# Shaping a nanobody against an anti-sigma factor antagonist

The target is an anti-sigma factor antagonist from Myxococcales, possibly a single domain of the full protein.

Target sequence: MDVQFEQNGGALVVTPRFKRLDAQAAATFRTAVGERVSGARLVVVSLAQVTFIDSSGLAALISVLKRIPAGGQLRLAHANSSVLSLLTLTRLDKVLPSFDTVDKALAG

Starting nanobody: QVQLQESGGGLVQPGGSLRLSCAASGSGVRIWRMGWYRQPPGKQREWVATIDDEDDISYADSVKGRFAISRDNAKNTVYLQMNDLKPEDTAVYYCNALTQDGTSWGQGTQVTVSS

Structure prediction before any mutation:
């Protein structure tokens, strides 16, 4: 499972290098990313390569969010329209705010 | 909105123990993580311990082996058992919850460790 990490100042940028964040990918993503976020105040997940997320994928994102210290945030970048609709339908858009680009997500 | 009420603070001698409680109430929003933070006099708020909805527990290095966090799901309450208390543990202790609506904080409870 290929996930790229990049430190950008005080933020950690996480880029999954796969198309589907689903049941198959969720556990590995959660583990790989969870180990990296415990000291971060800002985490940006770039969904530029991700075309599909299901309920397991959302749960994996929430599991990562749970490991970020209070006062920190997990922000999404490059989410496609179906992912954005899923976030609204599930009412996760408040805790997983979405931005068009990584640079915008970093700026807040 | 989740409301958090801390209790159990007080004055204790070095080496003593206290048990803090944080009761969560409000409409049925799922709580994903609860935890304790503290603000020592003149210092910034610092993390102490967290427990999530899957019972994954973490502690700050400064309290490992002395403090224990636990949860009672039936009461929507988390506890912080604080043993072998030291003067540097003196702080206002705050409860925190992460929910679908974001982060909520309690009002704090004072813990003072002094002879």
């Amino acid at each position: 499972m290929d996930v790229q990490f990049e430190q950008n100042g005080g933020a950690l940028v996480v880029t999954p290098r796969f198309k589907r964040l689903d049941a198959q990918a969720a556990a590995t993503f959660r583990t790989a990313v969870g180990e990296r976020v415990s000291g971060a105040r800002l985490v940006v997940v770039s969904l530029a390569q991700v075309t599909f997320i299901d309920s397991s994928g959302l749960a994996a994102l929430i599991s990562v969010l749970k490991r970020i210290p209070a006062g920190g945030q997990l922000r999404l970048a490059h989410a496609n329209s179906s992912v954005l609709s899923l976030l609204t339908l599930t009412r996760l858009d408040k805790v997983l705010p979405s931005f068009d680009t990584v640079d915008k997500a970093l700026a807040g | 909105q989740v409301q958090l009420q801390e209790s159990g603070g007080g004055l204790v001698q070095p080496g003593g123990s206290l048990r803090l409680s944080c009761a969560a109430s409000g409409s049925g929003v799922r709580i994903w993580r609860m935890g304790w933070y503290r603000q020592p006099p003149g210092k910034q708020r610092e993390w102490v311990a967290t427990i999530d909805d899957e019972d994954d527990i973490s502690y700050a290095d400064s309290v490992k082996g002395r403090f224990a966090i636990s949860r009672d799901n039936a009461k929507n309450t988390v506890y912080l058992q604080m043993n072998d208390l030291k003067p540097e543990d003196t702080a206002v202790y705050y409860c925190n919850a992460l929910t679908q609506d974001g982060t909520s904080w309690g009002q704090g409870t004072q813990v003072t460790v002094s002879s």

The site joins helical residues, including target I62, L65, K66 and T90, with loop residues such as A70, R91, L92 and V95. Both chains are numbered sequentially, without an antibody numbering scheme.

At the start, binder W32 and R33 in CDR1, D52 and D53 in CDR2, and L98 and Q100 in CDR3 meet this surface, while framework Y37 and W105 rest against target A70. Every structure and outcome here is a computer prediction, not a laboratory measurement.

Each variant makes one or more swaps in the incumbent, the best design so far, and is compared with it.

## Variant 1

Problem: Sort the variant with R33->W, N96->L and G102->A by predicted binding: stronger, weaker or unchanged.

Solution: Predicted to be much weaker. Binder R33 normally hydrogen-bonds to the backbone of target K66 and I68, while N96 and G102 only graze the target. The variant cannot be placed reliably. Losing the arginine is a plausible cause, but the swaps are not separated.

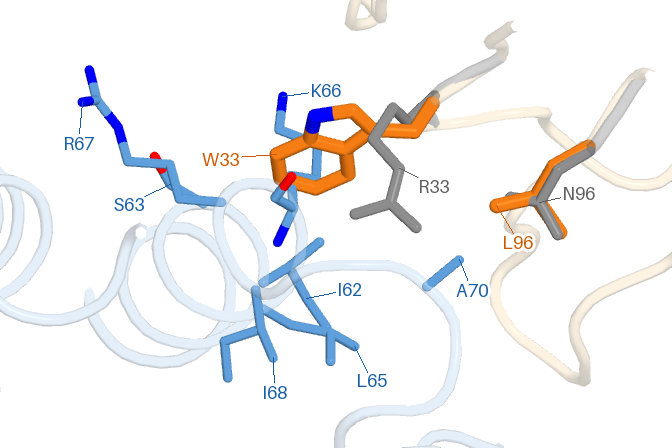
R33->W and N96->L overlaid on the earlier pose near target K66, I68 and A70, with old side chains gray, new ones orange and target residues blue. These views use one predicted model apiece and draw its polar contacts as dashes; only those that persist from model to model count as bonds in the text.

## Variant 2

Problem: Explain what D52->A does to predicted binding.

Solution: It impairs predicted binding. Binder D52 packs against target K66 and forms a salt bridge with it; alanine hardly reaches it. Binder E54 picks up a bridge to K66, apparently too little compensation, and Q100 loses contacts with target T90, R91 and L92.

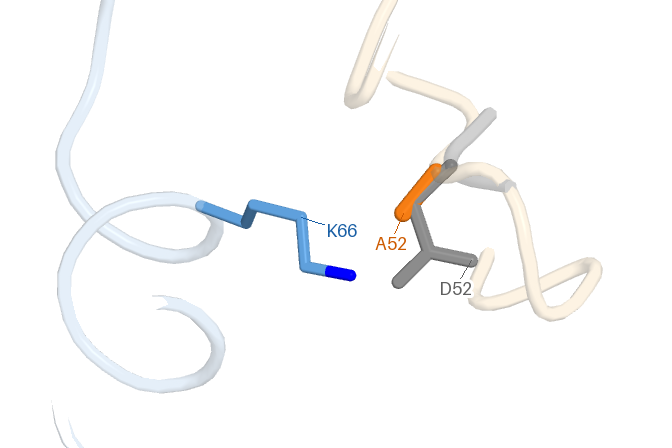
D52->A beside target K66.

## Variant 3

Problem: Do W32->D, T99->I and Q100->D render the binder less effective?

Solution: Yes, far less effective in the prediction. Both new aspartates pair with target K66 in a different pose, and I99 brushes target I62. Gone are W32's packing on target I62, L92 and V95 and Q100's backbone hydrogen bonds. Extra charge pairing seems a poor substitute.

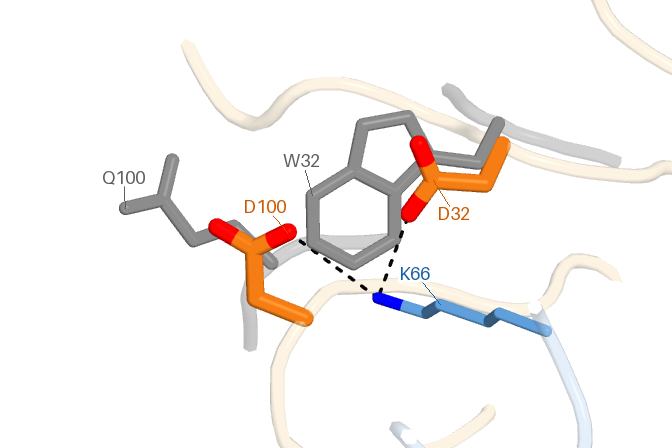
Q100->D and W32->D near target K66, with the old binder overlaid on the new pose.

## Variant 4

Problem: True or false: the variant with W32->F, E54->D and Q100->Y is predicted to bind less tightly than the incumbent.

Solution: True, predicted binding is much weaker. Binder D54 gains a salt bridge to target K66, but F32 gives up target L92 and V95. Y100 packs on L92 without glutamine's hydrogen bonds to the T90 and R91 backbone. No single swap can be blamed from this variant.

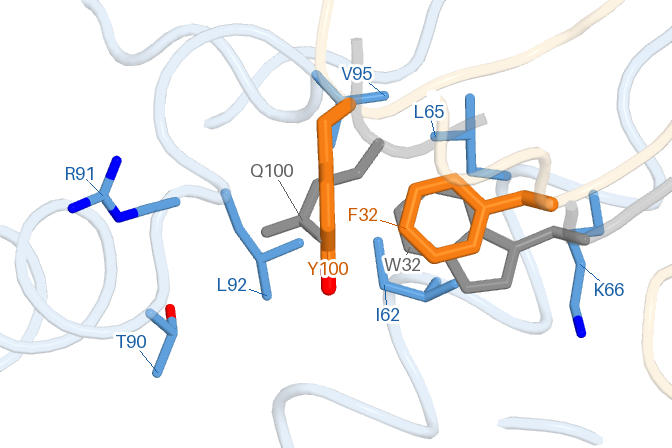
Q100->Y and W32->F among target I62, K66, T90, R91, L92 and V95.

## Variant 5

Problem: Is this binder improved by T99->S?

Solution: It appears so: predicted binding strengthens, and the variant becomes the incumbent. The swap removes a methyl group in CDR3. Both residues only skim target V95, so the contacts do not explain the gain.

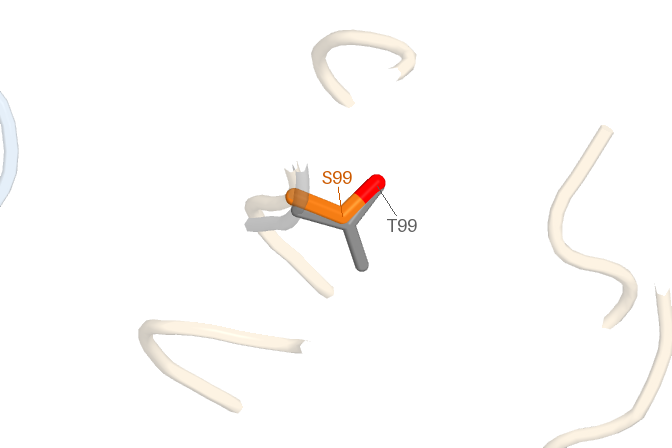
T99->S, with no target residue near enough to draw.

## Variant 6

Problem: Is the R33->I variant a stronger, weaker or unchanged binder?

Solution: A much weaker one, by prediction. No dependable pose emerges. Isoleucine's side chain cannot donate hydrogen bonds, which suggests that arginine's hold on the backbone of target K66 and I68 anchors the binder.

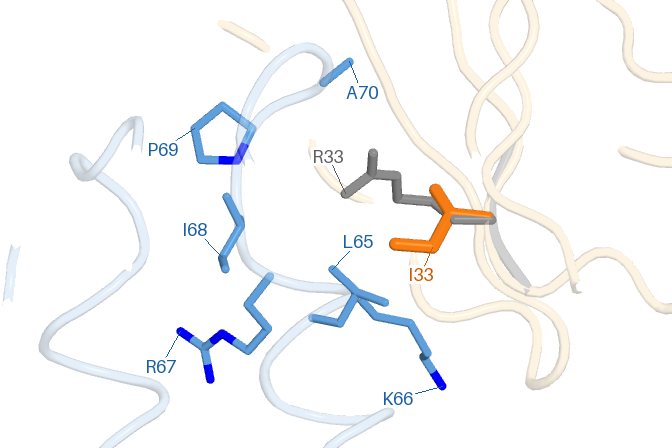
R33->I overlaid on the earlier pose, beside target K66, R67 and I68.

## Variant 7

Problem: Explain what G102->S does to predicted binding.

Solution: It sharply impairs predicted binding. Serine, like glycine, just grazes target V95. However, binder Q100 loses its hydrogen bond and packing with target R91, while binder N96 gains packing on target A70. Glycine may permit a CDR3 shape that side chains disturb.

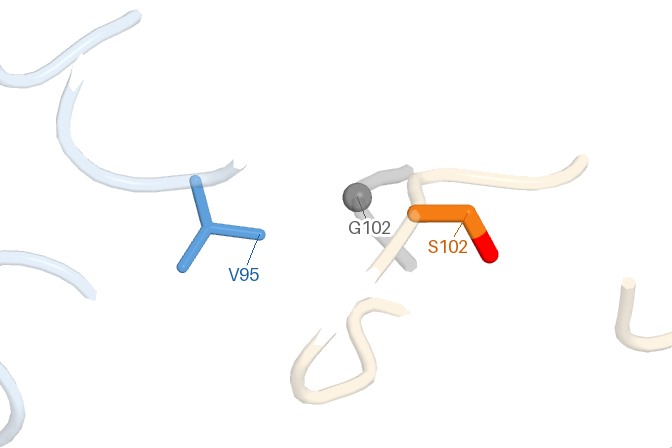
G102->S near target V95.

## Variant 8

Problem: Do D52->H, D53->S and G102->E render the binder less effective?

Solution: Yes, predicted binding falls steeply, and the pose becomes uncertain. The variant removes the aspartates that pair with target K66 and also replaces the CDR3 glycine. Positions 52 and 102 have each proved sensitive alone, so either could contribute.

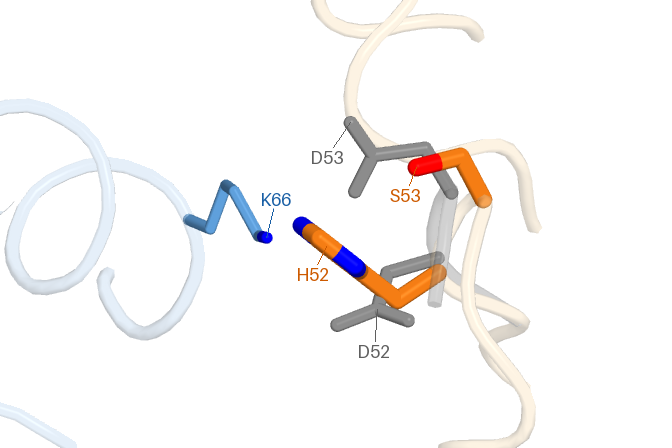
D52->H and D53->S overlaid on the earlier pose near target K66.

## Variant 9

Problem: True or false: the variant with V29->A, E54->D and T103->E is predicted to bind less tightly than the incumbent.

Solution: False; it is predicted to bind more tightly, and all three swaps carry forward. Binder D54 forms a salt bridge with target K66, which the longer glutamate hardly touched. E103 packs on target A70 and hydrogen-bonds to the G71 backbone, where threonine had no stable contact. Position 29 makes no lasting contact either way. The new contacts plausibly help, but the credit cannot be divided.

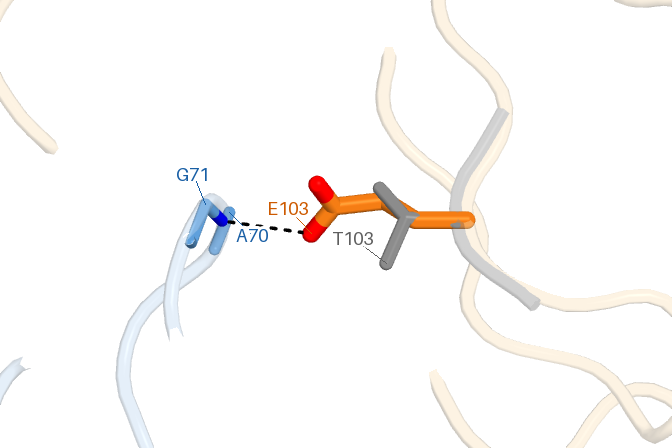
T103->E beside target A70 and G71.

## Variant 10

Problem: Is this binder improved by L98->S?

Solution: It appears not; predicted binding worsens greatly. Binder L98 packs against target L65 and K66, whereas the serine variant has no reliable pose. A small polar side chain probably leaves that surface uncovered.

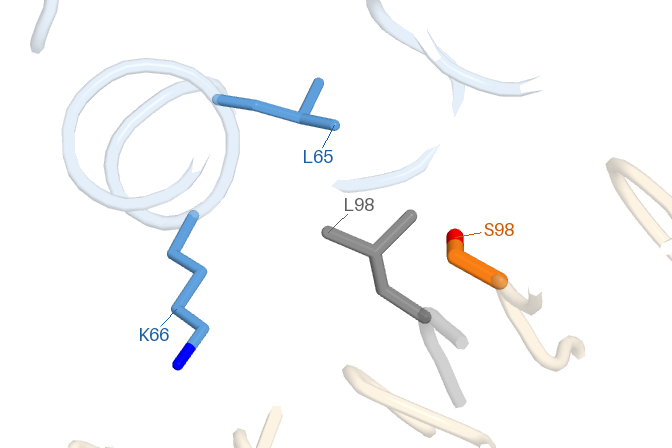
L98->S near target L65 and K66.

## Variant 11

Problem: Sort L98->F by predicted binding: stronger, weaker or unchanged.

Solution: Predicted to be much weaker. Phenylalanine keeps target L65 and reaches V95, but loses K66. Being hydrophobic seems insufficient here: leucine's branched shape apparently fits better than a flat ring.

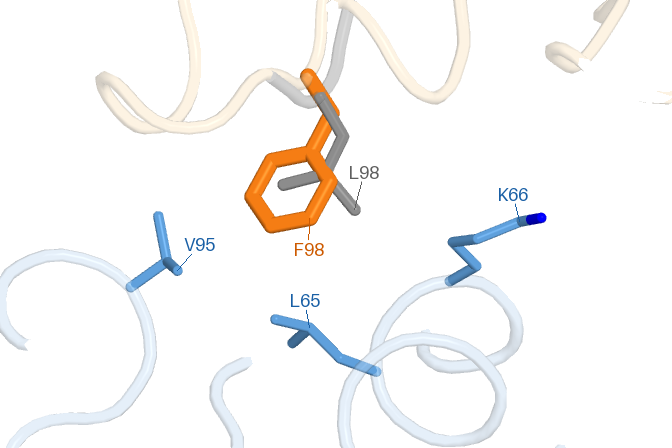
L98->F among target L65, K66 and V95.

## Variant 12

Problem: Explain what L98->E does to predicted binding.

Solution: It severely impairs predicted binding, leaving no trustworthy pose. Although target K66 is nearby, putting a charge against L65 in place of leucine's nonpolar packing is likely costly.

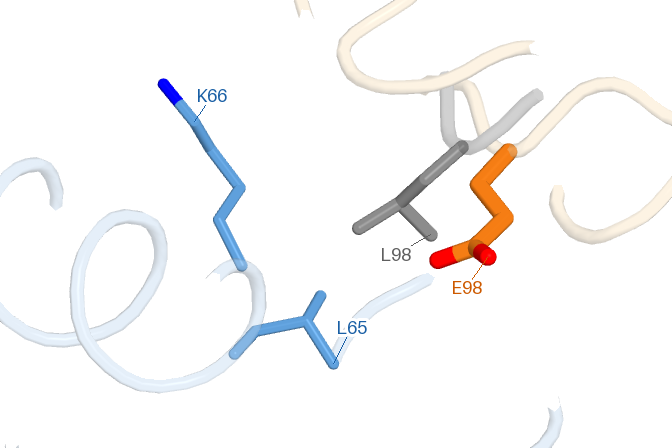
L98->E near target L65 and K66.

## Variant 13

Problem: Does Q100->Y render the binder less effective?

Solution: Yes, less effective in the prediction. Tyrosine packs on target R91 and L92 but loses glutamine's hydrogen bonds to the T90 and R91 backbone. Added packing apparently cannot replace them, which may also partly explain variant 4.

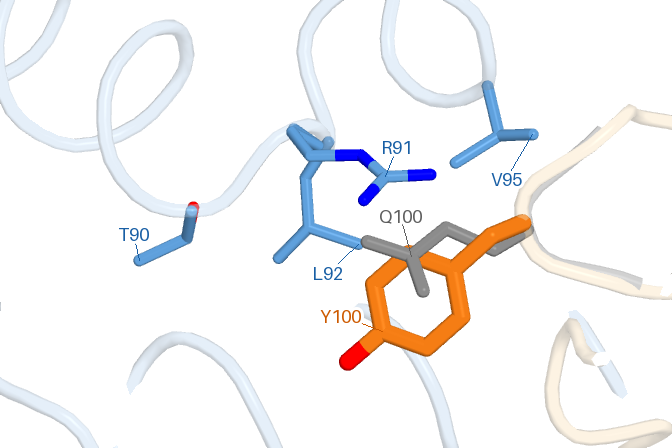
Q100->Y beside target T90, R91 and L92.

## Variant 14

Problem: True or false: the W32->F variant is predicted to bind less tightly than the incumbent.

Solution: False; predicted binding tightens, and this is the new incumbent. Phenylalanine keeps target I62, K66 and L92 while releasing V95. The smaller, wholly nonpolar ring may sit more comfortably, though the contacts alone do not show why. In variant 4, its companions or the different background may have hidden the benefit.

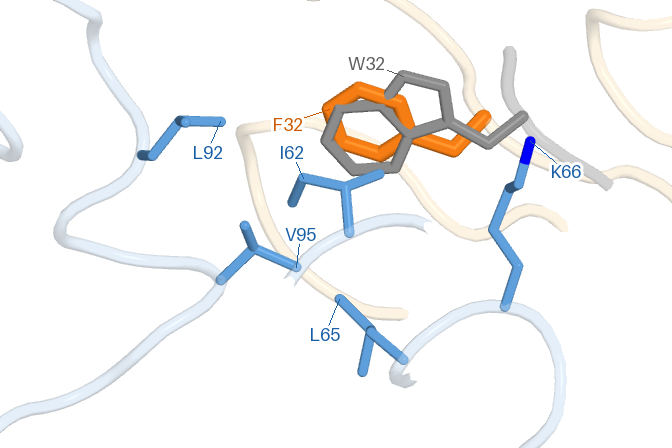
W32->F among target I62, L65, K66, L92 and V95.

## Variant 15

Problem: Is the present incumbent improved by G102->S?

Solution: It appears not; predicted binding worsens, though by less than in variant 7. Fleeting contact with target V95 is unchanged and does not explain the loss. A loop preference for glycine remains plausible.

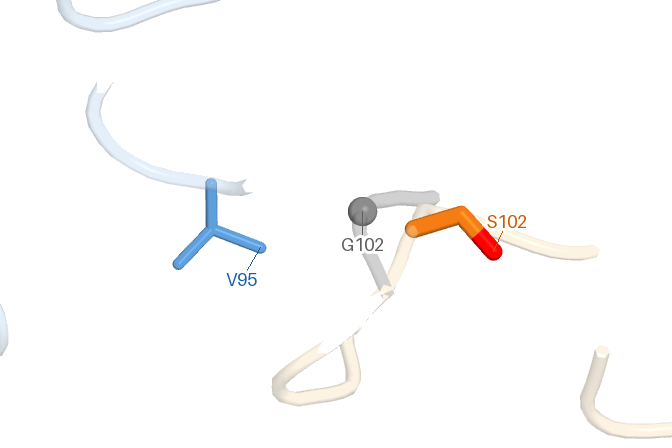
G102->S beside target V95.

## Variant 16

Problem: Sort the variant with D53->S, Q100->L and D101->E: stronger, weaker or unchanged?

Solution: Much weaker predicted binding. Binder S53 trades a salt bridge to target K66 for a hydrogen bond. L100 loses the hydrogen bond to target T90 and the packing on R91, while position 101 stays peripheral. Binder F32 also slips off target L92. These losses probably add up, but their shares are unknown.

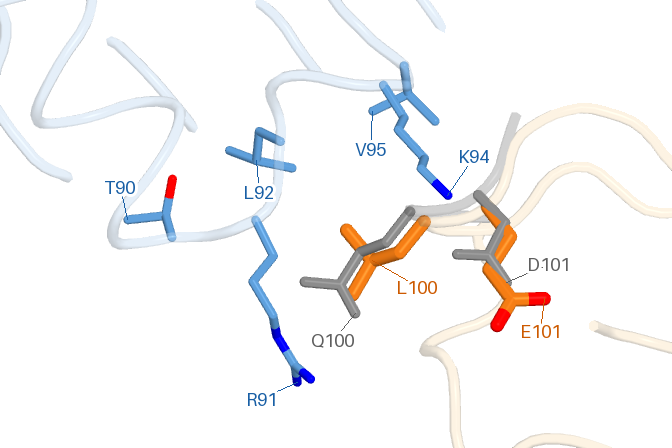
Q100->L and D101->E near target T90, R91, L92, K94 and V95.

## Variant 17

Problem: Explain what F32->H does to predicted binding.

Solution: It greatly impairs predicted binding. Histidine still packs on target I62 and K66 but no longer on L92. Its ring is probably too small and polar for this hydrophobic patch.

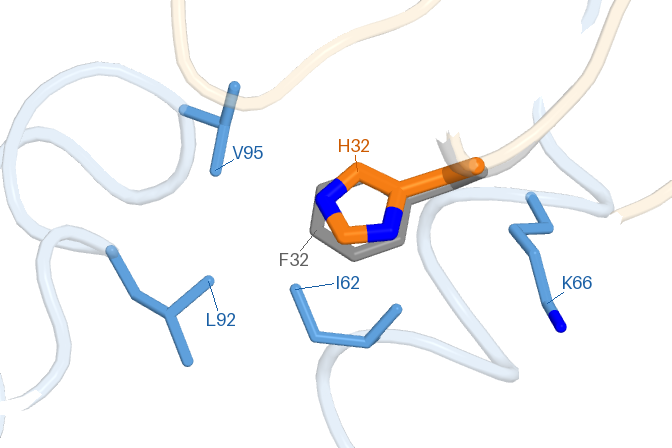
F32->H among target I62, K66, L92 and V95.

## What this target wants

The best design is variant 14, carrying V29->A, W32->F, E54->D, T99->S and T103->E. It is predicted to bind far better than the start, with a confidently modelled interface.

Final nanobody: QVQLQESGGGLVQPGGSLRLSCAASGSGARIFRMGWYRQPPGKQREWVATIDDDDDISYADSVKGRFAISRDNAKNTVYLQMNDLKPEDTAVYYCNALSQDGESWGQGTQVTVSS

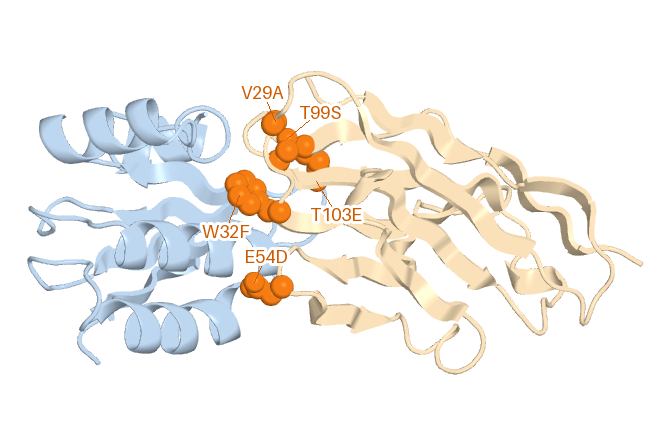
The final complex, with the target pale blue, the binder pale orange and side chains changed from the start as orange spheres.

The predictions favor a binder that surrounds target K66. Aspartates at binder 52, 53 and 54 meet its charge, though only D52 is tested alone. Beside them, a hydrophobic ring at 32, preferably phenylalanine, covers target I62, K66 and L92, and leucine at 98 fits against L65 and K66.

They also favor hydrogen bonds to the target's backbone: binder R33 to K66 and I68, Q100 to T90, and perhaps E103 to G71. Binder Y37, E103 and W105 pack on target A70. Within CDR3, serine at 99 and glycine at 102 are preferred despite minimal contact.

On these predictions, avoid polar residues at 32, polar or aromatic ones at 98, a side chain at 102, loss of the charge at 52, and trading the hydrogen bonds of R33 or Q100 for bulk.